Biochemist: The target is a DUF6504 domain-containing protein from Nocardiopsaceae: MMLRGSVVGRYYGAEVTVVEDEGRPARFVWNGRVYGVRRILEHWVTLRMDWTPARESQAPERRHWRVEAGTAQSQGVYELRHDTATGRWLLSRVWG

The starting minibinder is: MIELILVYEDDEMKIYRFIKNGRVYFLVKPDDEPGPLIVRYEGENPNVRLTVERDDEGEYYADVISLEELI

Predicted structure:
Amino acid sequence: MMLRGSVVGRYYGAEVTVVEDEGRPARFVWNGRVYGVRRILEHWVTLRMDWTPARESQAPERRHWRVEAGTAQSQGVYELRHDTATGRWLLSRVWG
Amino acid sequence: MIELILVYEDDEMKIYRFIKNGRVYFLVKPDDEPGPLIVRYEGENPNVRLTVERDDEGEYYADVISLEELI
Repeated sequence: MMLRGSVVGRYYGAEVTVVEDEGRPARFVWNGRVYGVRRILEHWVTLRMDWTPARESQAPERRHWRVEAGTAQSQGVYELRHDTATGRWLLSRVWG
Repeated sequence: MIELILVYEDDEMKIYRFIKNGRVYFLVKPDDEPGPLIVRYEGENPNVRLTVERDDEGEYYADVISLEELI
């Protein structure tokens, strides 16, 4: 019963463009397709306790969103990560 | 007084859970670098757990999972 990697989803690392509404992800663009966020399932924030000004390239806060989202042809569960120091978004997990 | 509850331990890290103002938090304390990580849960499900993995760059990736999603 030993599992390697994630049990419920695949880790993914593509940078994506996200359109926000009131600070929440509303749509994202991935592989040239627009995914509409239909529901936010979970949200959490991670904070690095060892961040200092000398480590400027490391984001001090990352915001995580698990969402139900889809296109006209598909619907799924996705995880989006927002690095507040860089303003960049990552599609961090696709659930299967 | 906020009580830290140990919920996971191995030879690389310890993870504690605590509740503050009705919110669930996790404290991830690795034995070595990269150092401690606080996870603040922003949802309302009281039965969430944390999984922690290292990504390809050696950074900890923390993922909040409800018990319902483990089934």

All structures and binding effects here are computed, not measured. Which way does affinity move with the first step, F18Y/G35L?

Structural biologist: Upward, in the prediction, so this becomes the baseline. The binder's Tyr18 packs against and hydrogen-bonds to target Trp51, where phenylalanine had no steady contact. Its Leu35 meets target Met49 and makes a backbone hydrogen bond to Arg48, which glycine only grazed. Either substitution could be responsible.

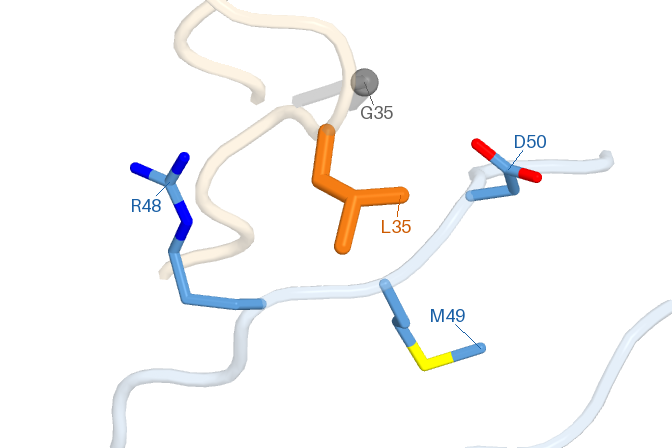
G35L beside target Arg48, Met49 and Asp50, with the old residue gray, the new orange and the target blue. Dashes in these pictures mark polar contacts in a single prediction; the text counts only contacts that most of the models share.

Biochemist: Would L27F be worth keeping?

Structural biologist: Not especially; predicted binding barely changes, so leucine stays. Both side chains rest against target Trp51, and the aromatic ring apparently adds little.

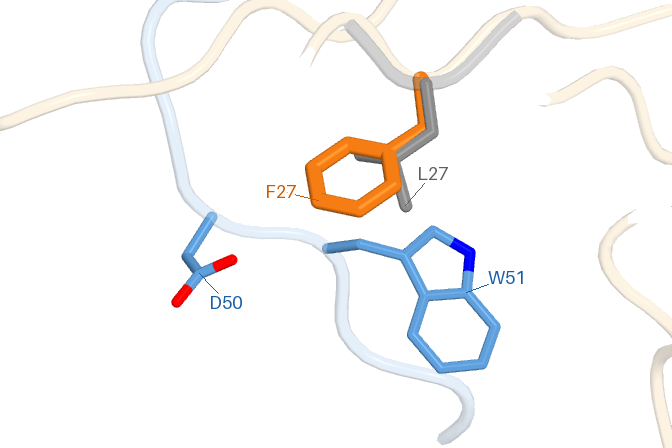
L27F with target Asp50 and Trp51.

Biochemist: How would you describe the impact of R40M/Y41Q?

Structural biologist: Strongly negative, by prediction. Both sit on the binder's fourth strand, which pairs with a target strand. Met40 keeps the backbone bond and packing with target Val45 but loses arginine's salt bridge to Glu61. Binder Gln41 gives up tyrosine's hydrogen bond and packing with target Glu42. Both losses may contribute.

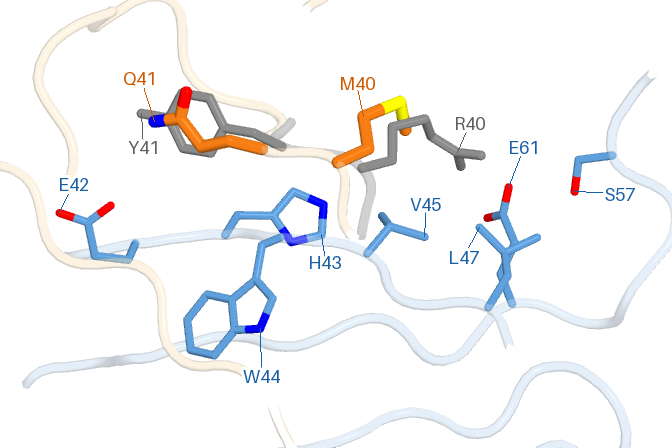
R40M/Y41Q with target Glu42, His43, Trp44, Val45 and Glu61.

Biochemist: Is L27V/E42N a downgrade from the baseline?

Structural biologist: Yes, a predicted downgrade. Binder Val27 still reaches target Trp51. In the loop after strand four, Asn42 keeps its backbone bond to target His43 and adds another hydrogen bond there, but loses glutamate's packing against Trp44 and Val45. That may be the cost, though the two substitutions aren't separated.

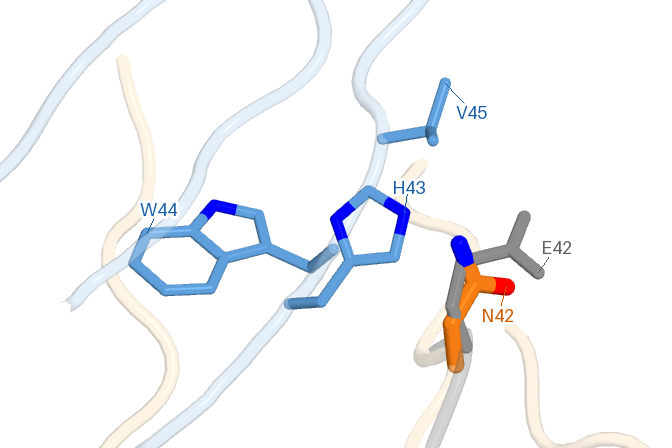
E42N with target His43, Trp44 and Val45.

Biochemist: Where does affinity go with L4W/E53H?

Structural biologist: Sharply downward, as modelled. Binder Trp4 touches target Trp51 as leucine did, but binder Tyr18 loses its hold on that ring, which suggests crowding. On strand five, His53 trades glutamate's contacts with target Gly5 and Ser6 for packing and a hydrogen bond with Tyr11. I can't assign the blame to either alone.

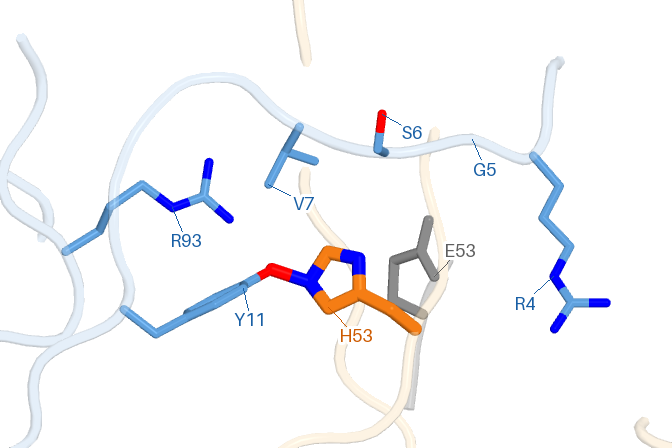
E53H with target Gly5, Ser6, Tyr11 and Arg93.

Biochemist: If R40V were adopted, would it be worth keeping?

Structural biologist: No, computed binding declines. Valine suits a strand and preserves the backbone bond to target Val45, but it loses both the packing on that residue and the salt bridge to target Glu61. Backbone pairing seems to be only part of this position's job.

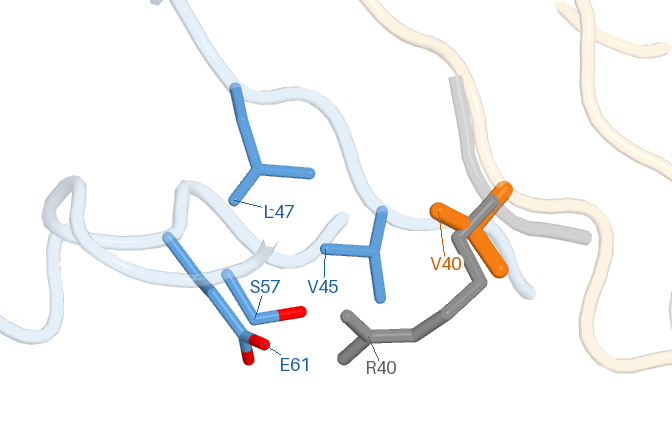
R40V with target Val45, Leu47, Ser57 and Glu61.

Biochemist: What is the impact of L35P/L37I?

Structural biologist: Negative, the prediction says. Binder Pro35 loses the backbone hydrogen bond to target Arg48 and the contact with Met49, perhaps because proline constrains the loop and has no amide hydrogen. Binder Ile37 keeps target Arg48 but lets go of Thr46. Either change could hurt.

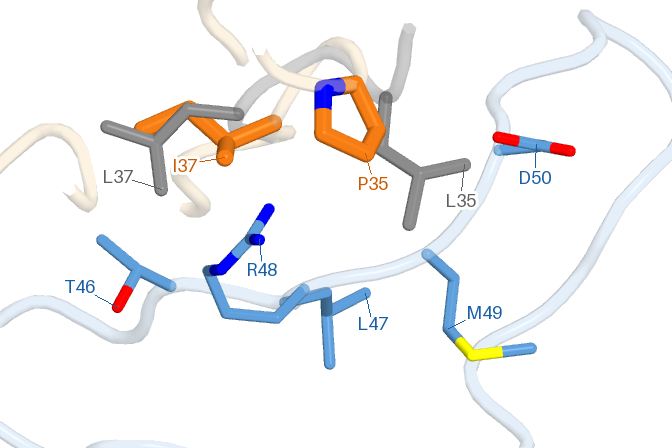
L35P/L37I with target Thr46 through Asp50.

Biochemist: Should R40L count as a downgrade?

Structural biologist: Yes, it is expected to bind less well. Leucine, like valine, holds only the backbone bond to target Val45. Methionine, valine and leucine all forfeit the bridge to target Glu61, so I infer that a long, positive side chain matters here.

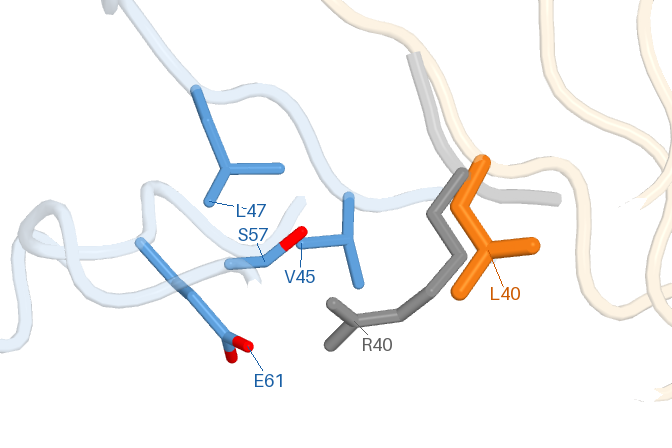
R40L with target Val45, Leu47, Ser57 and Glu61.

Biochemist: Which direction does E42S take affinity?

Structural biologist: Downward, in the model. Serine merely brushes target His43, losing the backbone bond and the packing across His43, Trp44 and Val45. Asparagine also shed packing here, so glutamate's length may help seat this end of the binder's strand.

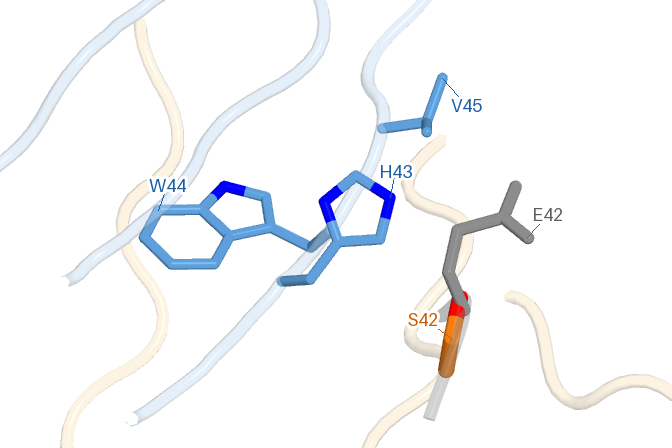
E42S with target His43, Trp44 and Val45.

Biochemist: Is V64E worth adopting?

Structural biologist: Not especially; predicted binding is about level, so valine stays on strand six. It lies against target Trp44, with a backbone bond to Arg66. With glutamate the pose shifts, and the side chain instead meets target Tyr11 and forms a salt bridge with Arg81. Gains and losses may cancel.

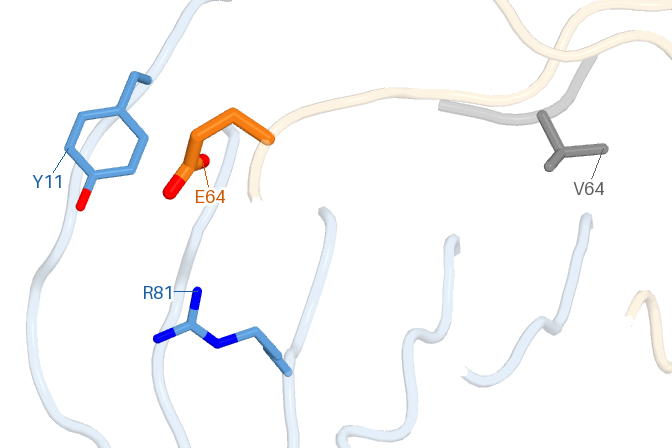
V64E with target Tyr11 and Arg81, the old binder overlaid on the new pose.

Biochemist: How would you describe the effect of L35K?

Structural biologist: Negligible, by prediction, so we keep leucine. Lysine loses the packing against target Met49 but retains the backbone bond to Arg48. The proline variant lost both, which hints that the backbone matters more than the side chain at this loop position.

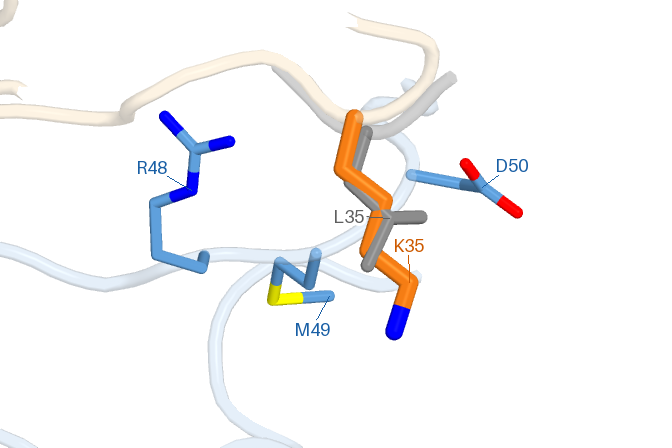
L35K with target Arg48, Met49 and Asp50.

Biochemist: Is I38V a downgrade?

Structural biologist: No, it is modelled as a lateral move, and isoleucine stays. Valine preserves the backbone pairing with target Leu47 and the packing against Leu47, Met49 and Trp51. A slightly smaller branched hydrophobe apparently serves this patch equally well.

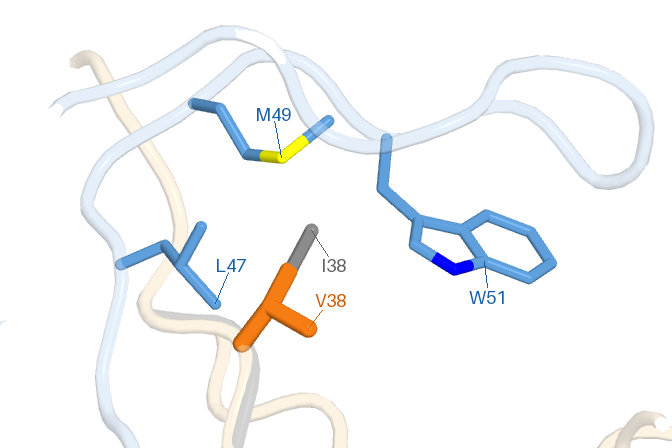
I38V with target Leu47, Met49 and Trp51.

Biochemist: Which way does affinity move with T51S?

Structural biologist: Upward, as computed, and it joins the baseline. On the binder's fifth strand, threonine sat against target Leu3 and Gly5, whereas serine hydrogen-bonds to the Gly5 backbone. Removing the methyl group may free the hydroxyl to find that partner.

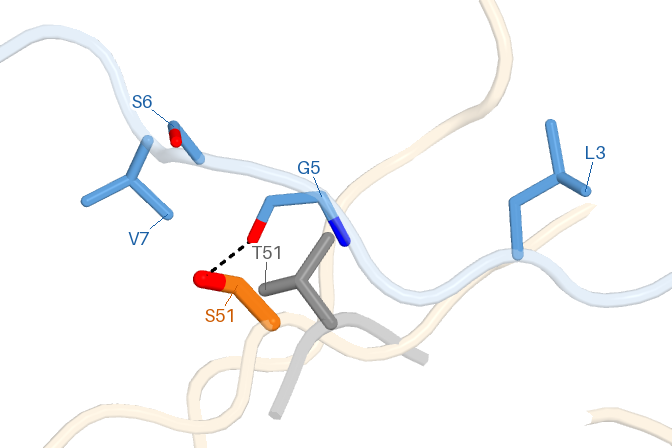
T51S with target Leu3, Gly5, Ser6 and Val7.

Biochemist: Would you keep I38Q?

Structural biologist: No, predicted binding declines. Glutamine maintains the backbone bond to target Leu47 and still touches Leu47 and Trp51, but loses Met49. A polar amide probably suits this greasy patch less well than isoleucine or valine.

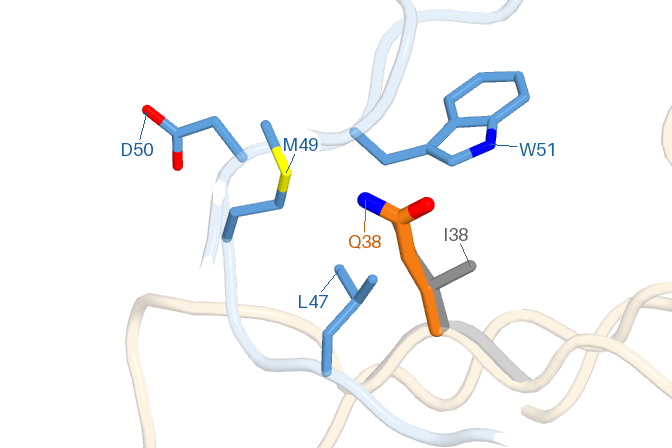
I38Q with target Leu47, Met49, Asp50 and Trp51.

Biochemist: And the impact of L27W?

Structural biologist: Negative, according to the model. Tryptophan lies against target Trp51 just as leucine does, so the contacts don't explain the decline. With phenylalanine tolerated, there may be a size limit.

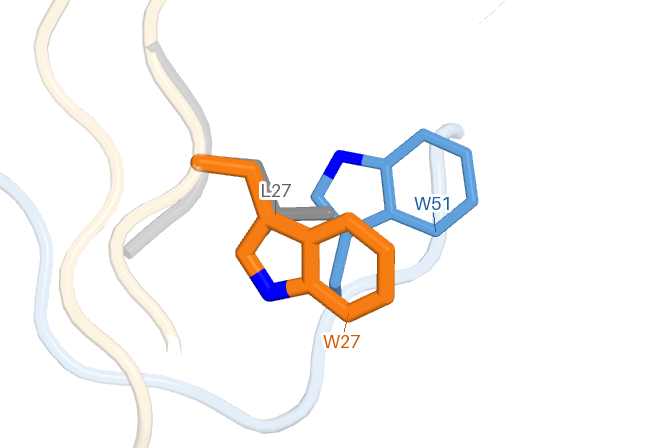
L27W with target Trp51.

Biochemist: Should D63S be considered a downgrade?

Structural biologist: No, a predicted upgrade, and it enters the baseline. On strand six, aspartate formed a salt bridge with target Arg93 but sat near the like-charged Glu79. Serine gives up the bridge, stays against target Trp44 and hydrogen-bonds to Glu79, while binder Glu53 pairs with Arg93. Replacing repulsion with a hydrogen bond plausibly explains the gain.

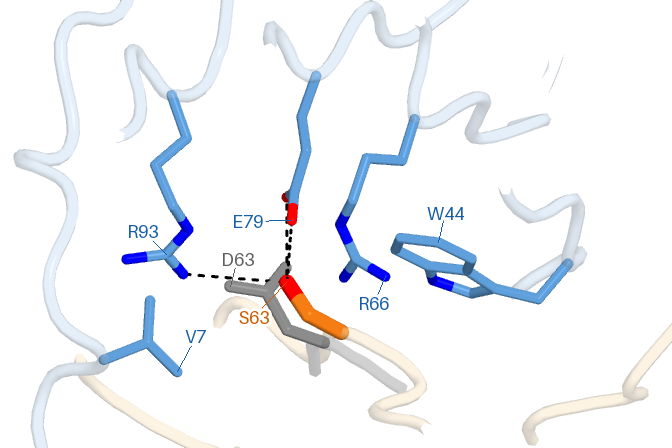
D63S with target Val7, Trp44, Arg66, Glu79 and Arg93.

Biochemist: Where does D56K move affinity?

Structural biologist: Nowhere much in the prediction, so aspartate stays. Either residue in this binder loop leans on target Tyr11, suggesting that charge matters little here.

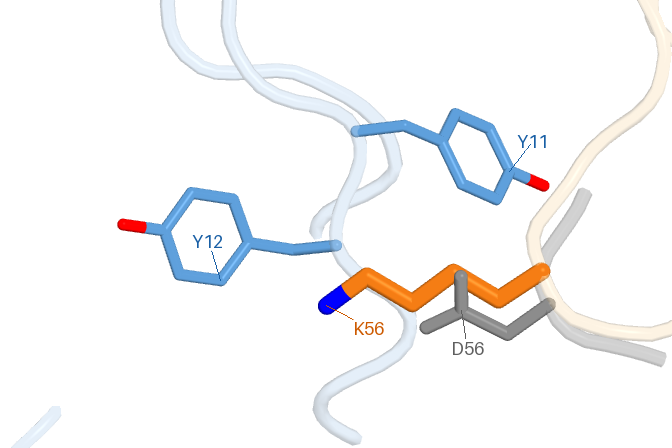
D56K with target Tyr11 and Tyr12.

Biochemist: Would L35I/S63N be worth keeping?

Structural biologist: No, modelled binding declines. Binder Ile35 keeps the backbone bond to target Arg48 and the contact with Met49, while exchanging packing on Asp50 for Arg48. Binder Asn63 still touches target Trp44 but loses the hydrogen bond to Glu79. I suspect that loss, though this step doesn't isolate it.

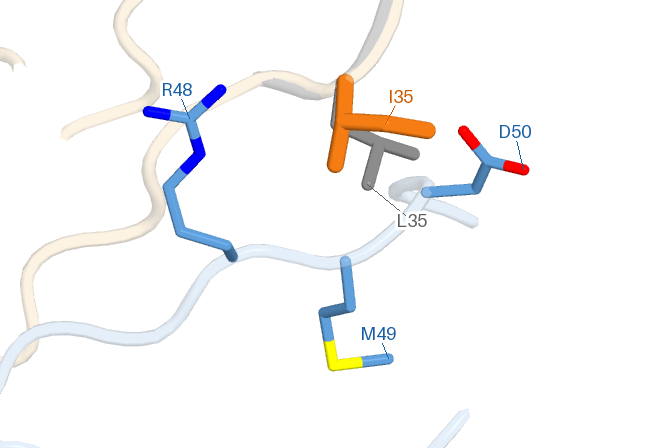
L35I with target Arg48, Met49 and Asp50.

Biochemist: Which design comes out best overall?

Structural biologist: The one carrying F18Y/G35L/T51S/D63S. It is predicted to bind far better than the start, with a confidently modelled interface: MIELILVYEDDEMKIYRYIKNGRVYFLVKPDDEPLPLIVRYEGENPNVRLSVERDDEGEYYASVISLEELI

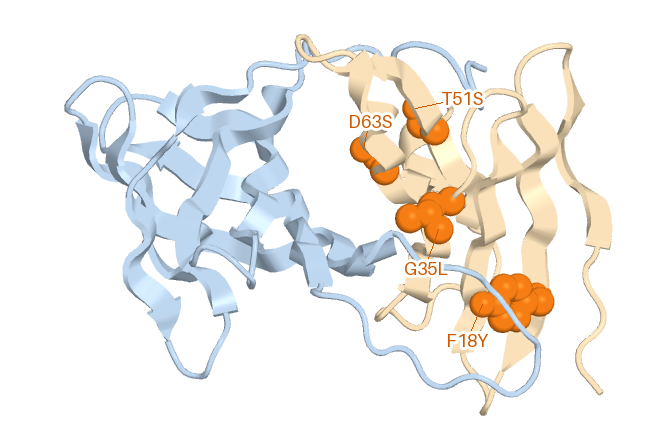
The final complex, with the target pale blue, the binder pale orange and side chains that differ from the start as orange spheres.

Biochemist: So what does this target want from a binder?

Structural biologist: The predictions favor backbone pairing from binder positions 38, 40 and 42 to target Leu47, Val45 and His43. Along that stretch they prefer a branched hydrophobe at 38, arginine at 40 to reach target Glu61, and glutamate at 42. Binder Tyr41 probably helps by engaging target Glu42.

Around target Trp51, they favor binder Tyr18 with moderately sized hydrophobes at 4 and 27, and nearby a loop whose backbone at 35 can bond to target Arg48. Small hydroxyl side chains suit binder positions 51 and 63, facing target Gly5 and Glu79. Binder Tyr61 also bonds to target Glu79 and Ser92, though no step tests it.

On the binder, the predictions argue against removing the charge at 40, shortening 42, or placing a polar amide at 38, tryptophan at 27 or aspartate at 63. Proline at 35 and tryptophan at 4 are also suspect, though each appears only alongside another substitution.